# Substitutions in a minibinder against an NADH:FAD oxidoreductase

A lone tyrosine, set on a strand among arginines and glycine-rich loops, marked the site on the target, an NADH:FAD oxidoreductase from Hyphomicrobiales. The binder was an 82-residue helical miniprotein. All structures and binding effects described here were computed, and none is an experimental result.

Target sequence: MGSGLFRAGMRRLAGGVTIITSLDAEGRRCGITATAVCSLSTDPPSLVACVNRETSIAAVVEQRGVFAVNVLATAQRAVAETFAGRTGHQREDRFSVGDWGIAETGAPVLADAAVSFDCRLAESVTFGTHMILIGRVEATRCADGEAPPLLYGDGAFLTTCLASSPV

Starting binder: SMTPPEEFANILKKNEDLDKALQEAKEKIDAAGDDEEKQEEIIKELVEAVKKHAKNDQDKDYFYFLYHHMTQAEIVEAIRNA

Backbone model:
Amino acid sequence: MGSGLFRAGMRRLAGGVTIITSLDAEGRRCGITATAVCSLSTDPPSLVACVNRETSIAAVVEQRGVFAVNVLATAQRAVAETFAGRTGHQREDRFSVGDWGIAETGAPVLADAAVSFDCRLAESVTFGTHMILIGRVEATRCADGEAPPLLYGDGAFLTTCLASSPV
Amino acid sequence: SMTPPEEFANILKKNEDLDKALQEAKEKIDAAGDDEEKQEEIIKELVEAVKKHAKNDQDKDYFYFLYHHMTQAEIVEAIRNA
Repeated sequence: MGSGLFRAGMRRLAGGVTIITSLDAEGRRCGITATAVCSLSTDPPSLVACVNRETSIAAVVEQRGVFAVNVLATAQRAVAETFAGRTGHQREDRFSVGDWGIAETGAPVLADAAVSFDCRLAESVTFGTHMILIGRVEATRCADGEAPPLLYGDGAFLTTCLASSPV
Repeated sequence: SMTPPEEFANILKKNEDLDKALQEAKEKIDAAGDDEEKQEEIIKELVEAVKKHAKNDQDKDYFYFLYHHMTQAEIVEAIRNA
């Protein structure tokens, strides 16, 4: 069964760009760019985030039990690239890009994110190469004004426009 | 600026063990031609080398970001042009 078709198909699924953040055992800030985030339940308020087990954040979140999901606005592409590992910044140094504060759980939160979700880890499941993180959302903060989202799809950063009329 | 296939290859070239794995993958990909199942096996071997030999967290993070979002054709292109 060819994973080539799976990959080609998944390229068509555009995703919102987020930074998943937490603290390591020594209290140092950690974060990674992720696109595999979605709403789960509204009662309780919850979300799902999927991370590769080989990336820097996976073990940190499982051990710490808290994380934030920082949904990026289009203007924050530099933050996305930094936390993806593109720019050479390591762990704490990544936080020199963007205006970072502290959420109620202690997780780093991006002050001007389109929205941030402060989460406690409710459950984690390992499947294949990834961990599924189920987060109970303790607090939600939205940007004050318009914050068009940053997306990633088809190998590129994208943003939104209104869908065209069918005519 | 560089394309995702170029960045993919450049990450691997930074590490001597990974560059060796990349060059071995290139030879195998050339021999496999258009055989997509053989291509897939060769790519998995290369990713196992990254898992085993990558030392730098930001390069691992960016490698997996690219790998997650690239098509098989783009990965094969990166390998062939390395």

That tyrosine, the target's Y152, lay against F65 and H69 on the binder's fourth helix. This helix also reached the target's N52 and E54, its stretch from A84 to R94, and R7 on its N-terminal helix. Each variant was built on the best design up to that point, called the current lead, and compared with it.

## The second helix and the aromatic face of the fourth

Applied to the starting design, Q23R was predicted to be binding-neutral. Neither glutamine nor arginine at this second-helix position kept a contact with the target, so the added charge had no partner there. Elsewhere, the binder's H69 went from hydrogen bonding with target T35 to simply resting against it. The substitution was not kept.

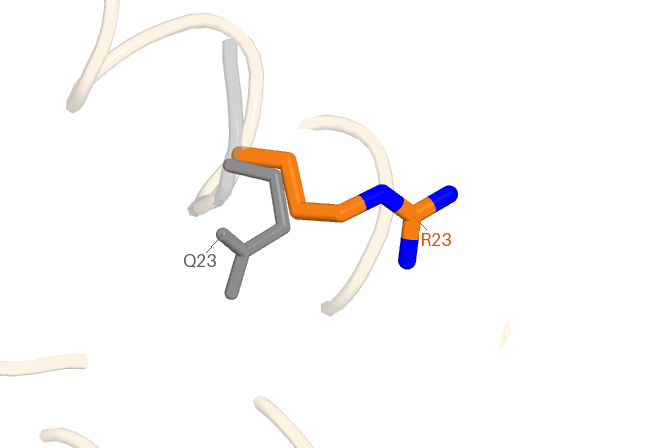
Q23R, with no target residue near enough to draw; close-ups show the old side chain in gray, the new one in orange and target residues in blue. These views use one predicted model apiece and draw its polar contacts as dashes; the text counts only contacts that most of the models share.

In terms of predicted binding, Y62W/Y64F/Y67L was neither a gain nor a loss, and the lead stood. W62 kept the backbone hydrogen bond to target A84 and the packing along A84, G85 and R86, but lost tyrosine's hydrogen bond to R86. F64 covered target N52 and E54 as before. L67 retained only a backbone bond to target R7, while binder I75 moved against that arginine and Q72 bonded to target S3. The three hydroxyls appeared dispensable, although the new contacts may have offset a cost.

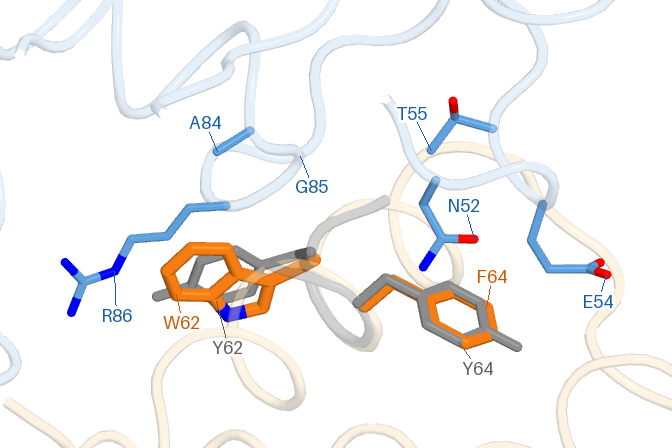
Y62W and Y64F beside target N52, E54, A84, G85 and R86.

For binding to the target, Y64Q was predicted to be detrimental, and it was dropped. Glutamine traded the ring's packing on target N52 and E54 for a hydrogen bond to N52. The binder also lost the salt bridge from K60 to target E54 and the backbone bond from H69 to target R11. A broad ring probably served this surface better than a flexible polar side chain.

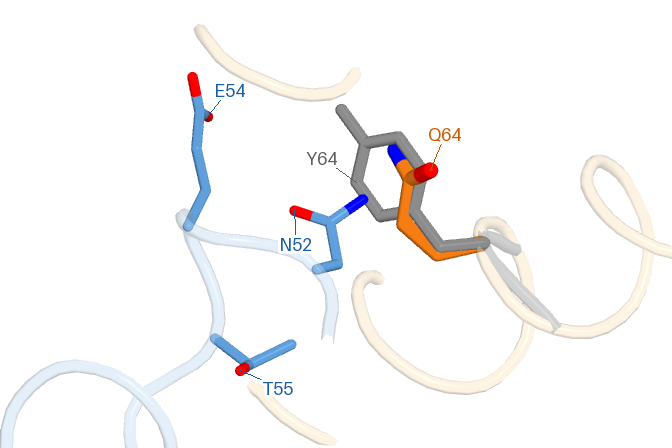
Y64Q with target N52, E54 and T55.

Variant P4Y/Y64E/M70R gave a large predicted loss of affinity and was discarded. The complex could not be modelled reliably, so there were no new contacts to read. E64 would have replaced a ring with an acid beside target E54, and R70 would have put a positive charge where methionine's backbone had bonded to target R7. Either was a plausible cause, and Y4, at a position previously without a stable contact, could not be excluded.

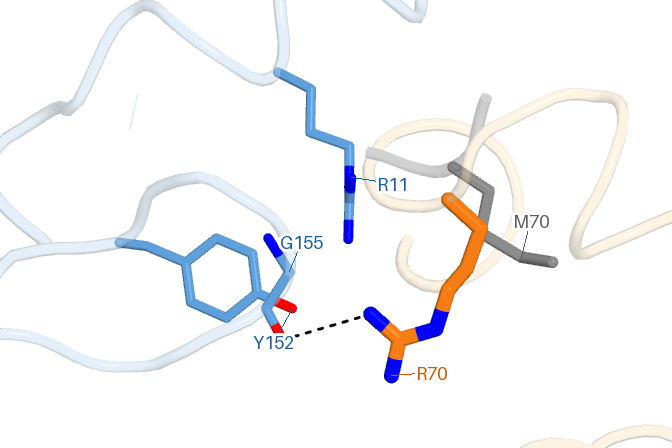
M70R near target R11, Y152 and G155.

## The fifth helix and the start of the fourth

Applied to the current lead, I75P strongly disfavored predicted binding and was rejected. Isoleucine had only grazed target R7, yet the variant had no dependable placement on the target. Proline lacks the amide hydrogen needed within a helix, so it may have distorted the fifth helix, which presented Q72 and E74 to target G4 and R11.

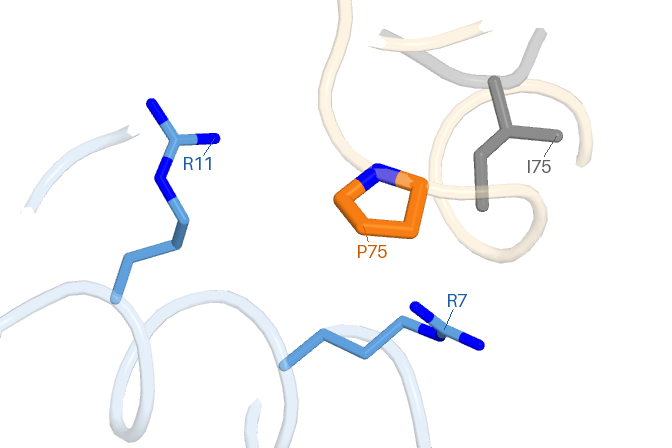
I75P, overlaid on the earlier design's pose, with target R7 and R11.

In terms of predicted binding, Q58A was a large improvement, and it became the current lead. Glutamine, near the start of the fourth helix, had lain against target G88 and Q90 and bonded to the G88 backbone. Alanine packed on G85 and G88, its own backbone bonded to Q90, and binder N56 also gained a hydrogen bond to Q90. Glycines leave the backbone exposed, and a methyl group probably let the helix settle more snugly against this loop.

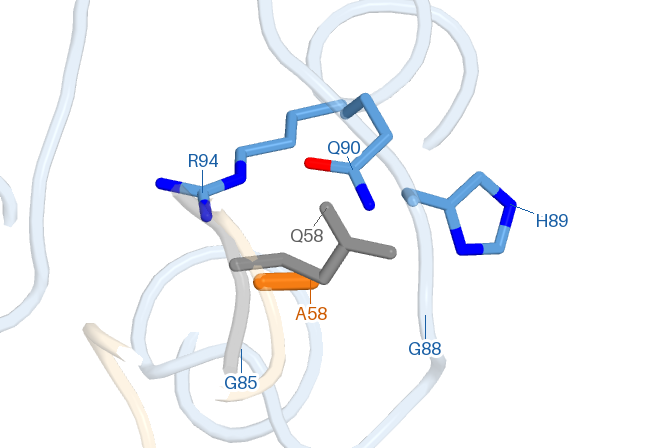
Q58A against target G85, G88, H89, Q90 and R94.

For binding to the target, E74W was predicted to be strongly detrimental, and glutamate stayed. Its salt bridge with target R11 gave way to tryptophan packing on R11 and G155. Farther off, binder K60 lost its salt bridge with target E54, while N56 and D57 made new contacts with target Q90. The likeliest reading was that covering R11 could not replace pairing with its charge.

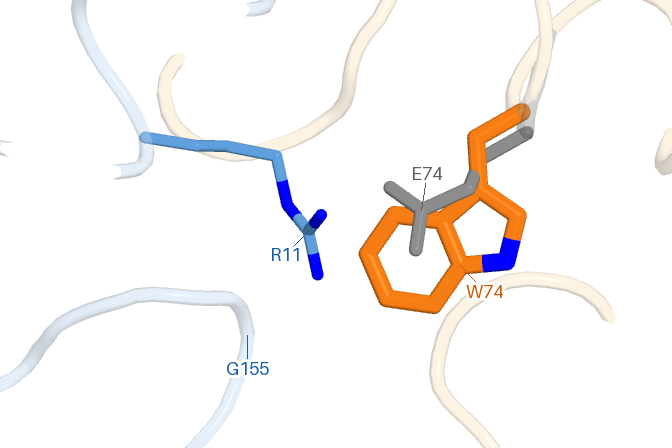
E74W with target R11 and G155.

## The N52 and E54 patch and its neighbors

Variant P4L/Y64F/H68D gave a predicted affinity gain, and all three substitutions joined A58 in the current lead. L4 packed on target G155, which proline had only brushed, and F64 preserved the ring contact with target N52 and E54. H68 had made marginal contact with target R7 and H130, whereas D68 formed hydrogen bonds to N52 and H130. A short carboxylate suits such amide and imidazole donors, but the gain could not be assigned to any one substitution.

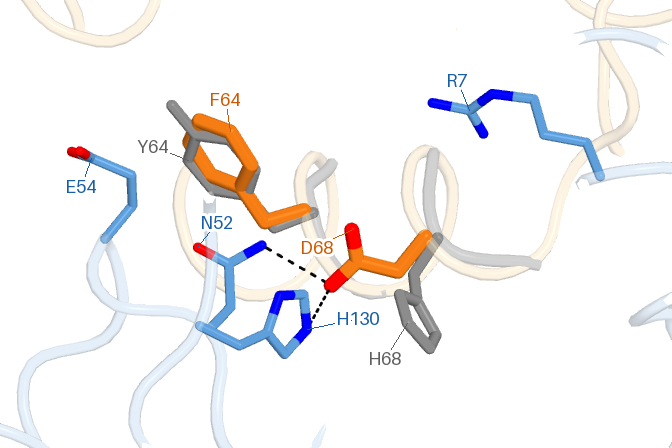
Y64F and H68D among target R7, N52, E54 and H130.

Applied to the current lead, K51R left predicted binding about the same and was not adopted. From the third helix, both lysine and arginine lay against target E54 and formed a salt bridge with it. Either long, basic side chain seemed adequate.

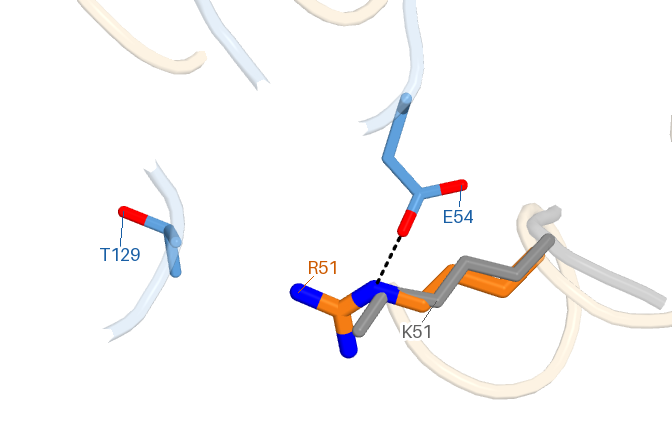
K51R with target E54 and T129.

In terms of predicted binding, D57S/F65K/Y67V was a large step backward and was set aside. S57 gained a hydrogen bond to target Q90, where aspartate had by then been only loosely engaged. K65 bonded to the backbone of target T33 but gave up phenylalanine's packing on A84 and Y152, and V67 held target R7 through its backbone alone. Binder L4, A58 and H69 also lost contacts. Since leucine had been tolerated at 67, suspicion fell mainly on placing a charge in the hydrophobic seat of F65, though this was not tested alone.

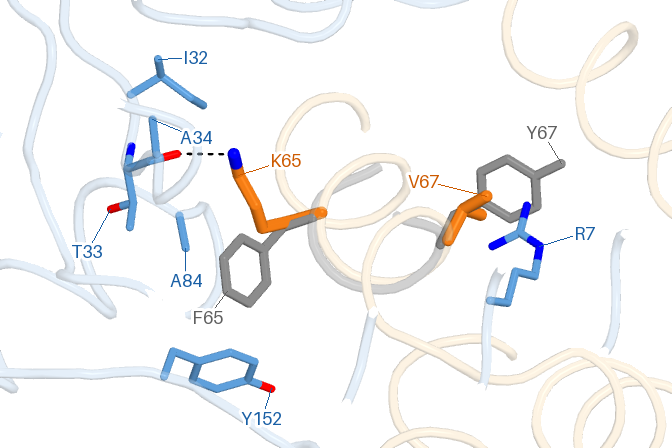
F65K and Y67V with target R7, T33, A84 and Y152.

For binding to the target, E7D/F64Y/E74Y was predicted to be highly detrimental, so the lead was unchanged. The shorter D7 scarcely reached target R86, losing glutamate's salt bridge, and Y74 lay on target R11 without pairing with its charge. Y64 packed on target N52 and E54 as phenylalanine had, though binder K51 and K60 lost their bridges to E54. Removal of the arginine pairings was the probable cause, in line with E74W.

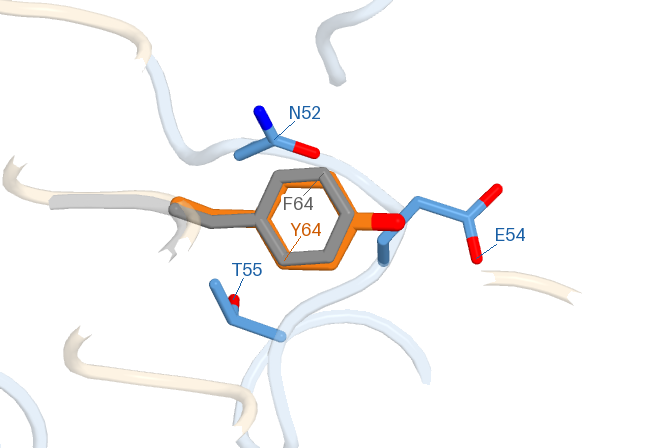
F64Y beside target N52, E54 and T55.

Variant F64W came out at about predicted affinity parity, and F64 was retained. Tryptophan covered target N52 and E54, again suggesting that this position favored a ring without being particular about which. Binder K51 and K60 lost their salt bridges to E54, and Y62 its hydrogen bond to target R86, so those interactions did not appear decisive.

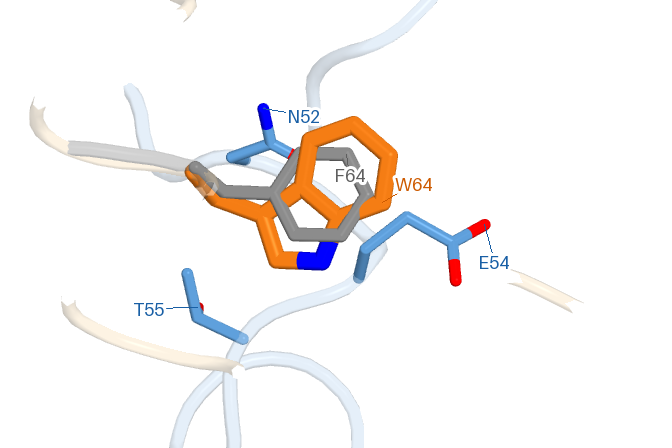
F64W beside target N52, E54 and T55.

Applied to the current lead, L4P/E27K/K60R was computed to be binding-neutral and was not carried forward. Proline at 4 loosened the contact with target G155, and position 27 remained clear of the target with either charge. R60 kept the salt bridge to target E54 and added a bond to its backbone. Unless these effects cancelled, L4 had contributed little to the earlier gain, which pointed indirectly toward D68.

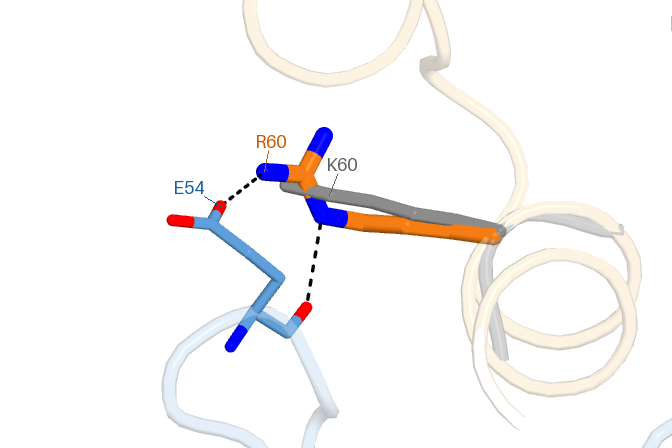
K60R with target E54.

## The first helix and the arginine contacts

In terms of predicted binding, L4F/E7W/K51R fell far behind the current lead and was dropped. F4 packed on target Y152 in place of G155, and R51 kept the pairing with target E54. W7 lay against target R86 without glutamate's salt bridge, and binder Y62 lost its bond to the same arginine. K51R had been neutral alone, which implicated the first helix, through the lost charge pair, the added bulk or both.

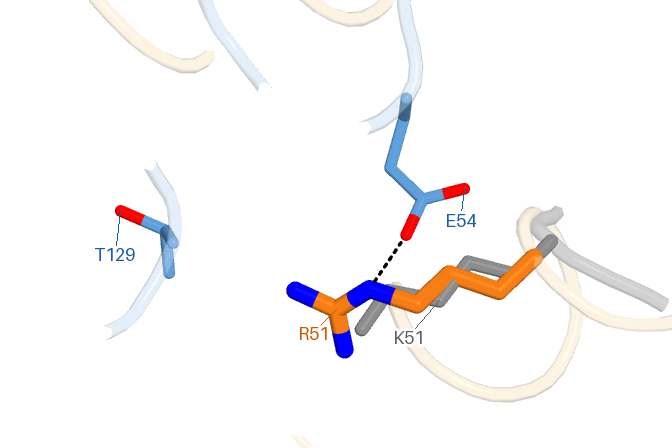
K51R near target E54 and T129.

For binding to the target, L4R/D68E/E74L was predicted to be strongly detrimental and was not kept. R4 lost the contact with target G155. E68 preserved the hydrogen bonds to target N52 and H130 and added packing on both. L74 hardly reached target R11, binder T71 slipped from R11 toward A8, and the hydrogen bonds from M70 to target R7 and from H69 to target T35 disappeared. The missing acid at 74 was again a likely contributor.

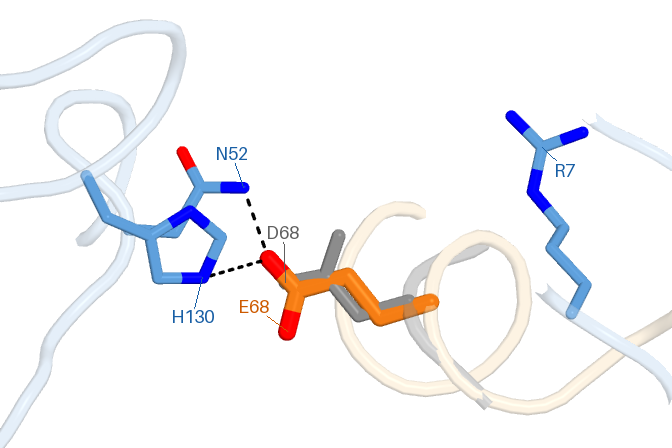
D68E with target R7, N52 and H130.

Variant E6Q/Q23R/E27K showed approximate parity in predicted affinity, and the lead stood. None of these positions held a contact with the target before or after. Binder E40 gained a bond to the backbone of target S3, while the links from K51 to target E54 and from Y62 to target R86 lapsed. Added positive charge away from the interface seemed to matter little.

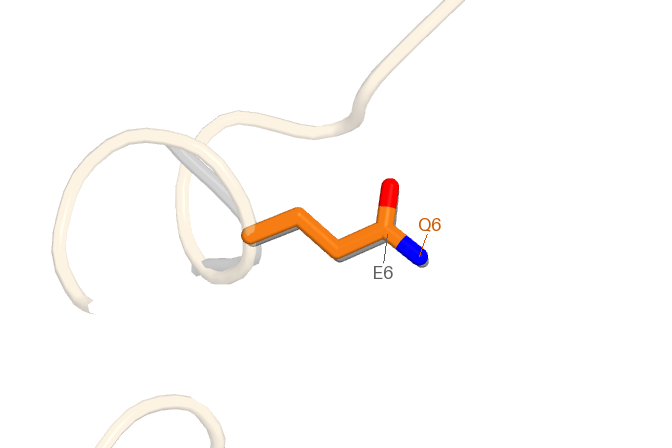
E6Q, with no target residue close enough to be shown.

## Along the fourth helix

Applied to the current lead, D57E/A58L/D61N strongly disfavored predicted binding and was rejected. Neither E57 nor L58 stayed in contact with the target, so alanine's fit against G85, G88 and Q90 was lost, along with the bond from binder N56 to Q90. N61 still packed on target I32 and gained contacts with T55 and S56, but forfeited the salt bridge to R94. Leucine was probably too large for the glycine loop, as glutamine seemed to have been, although the lost charge at 61 may have shared the blame.

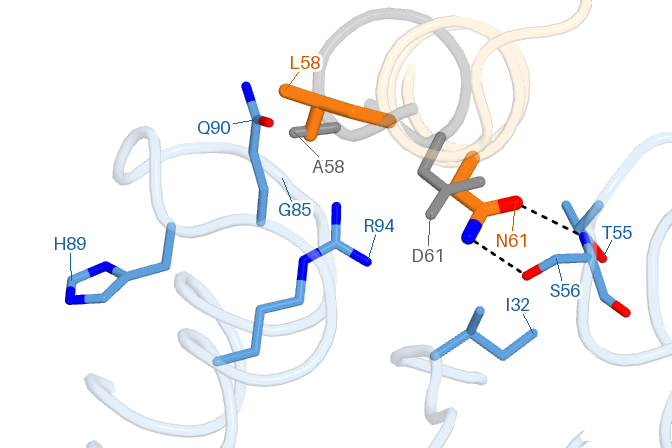
D61N and A58L with target I32, S56, G85, Q90 and R94.

In terms of predicted binding, L4W/Y62M/D68S was a large step back, and it was discarded. W4 packed on target Y152 and G155. M62 kept the backbone bond to target A84 and the packing from A84 to R86, losing the R86 hydrogen bond that other variants had shed without penalty. S68 bonded to neither N52 nor H130 of the target and only skimmed R7. That loss offered the clearest explanation, though bulk at 4 or the missing ring at 62 could also have counted.

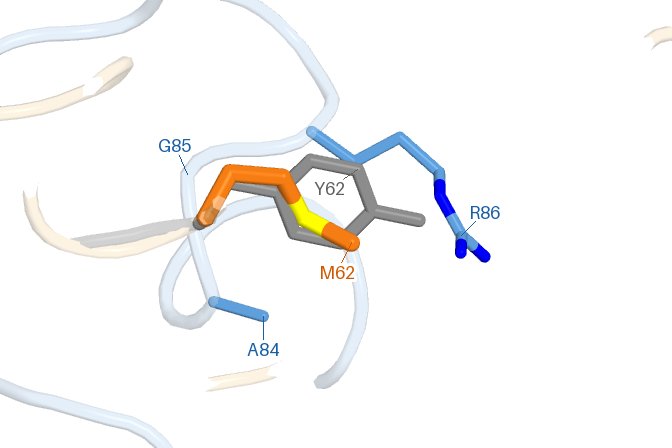
Y62M against target A84, G85 and R86.

## What the target favors

The best design overall was P4L/Q58A/Y64F/H68D, with a confidently modelled interface and far better predicted binding than the start.

Final binder: SMTLPEEFANILKKNEDLDKALQEAKEKIDAAGDDEEKQEEIIKELVEAVKKHAKNDADKDYFFFLYDHMTQAEIVEAIRNA

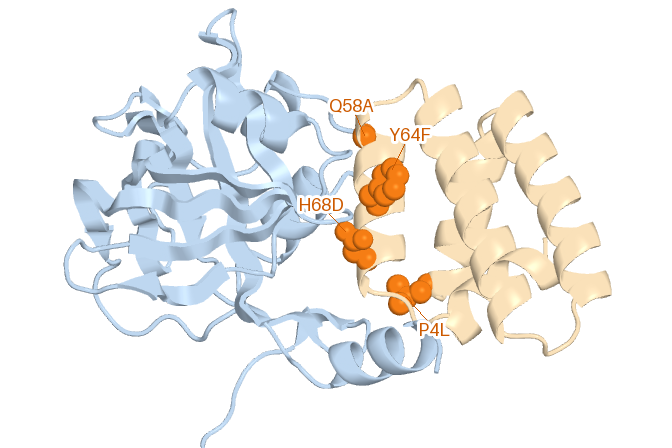
The whole final complex, with the target in pale blue, the binder in pale orange and the side chains that differ from the start as orange spheres.

The predictions favored an interface carried by the binder's fourth helix. The clearest preference was for a small side chain, alanine, at 58 against target G85 and G88. An aromatic ring was favored at 64 over target N52 and E54. Variants with several substitutions suggested, less firmly, keeping F65 against target A84 and Y152, a ring at 62 along A84 to R86, and an acid at 68 to bond with N52 and H130.

Around that core, the predictions favored acids facing the target's arginines: binder E74 for R11 and, on evidence from combined substitutions only, E7 for R86 and D61 for R94. Lysine or arginine served at 51 and 60 opposite target E54, and charge changes at 6, 23 and 27 made little difference. The predictions argued against replacing those acids with hydrophobic groups, enlarging 58, putting a flexible polar or charged side chain at 64 or 65, and introducing proline at 75 in the fifth helix.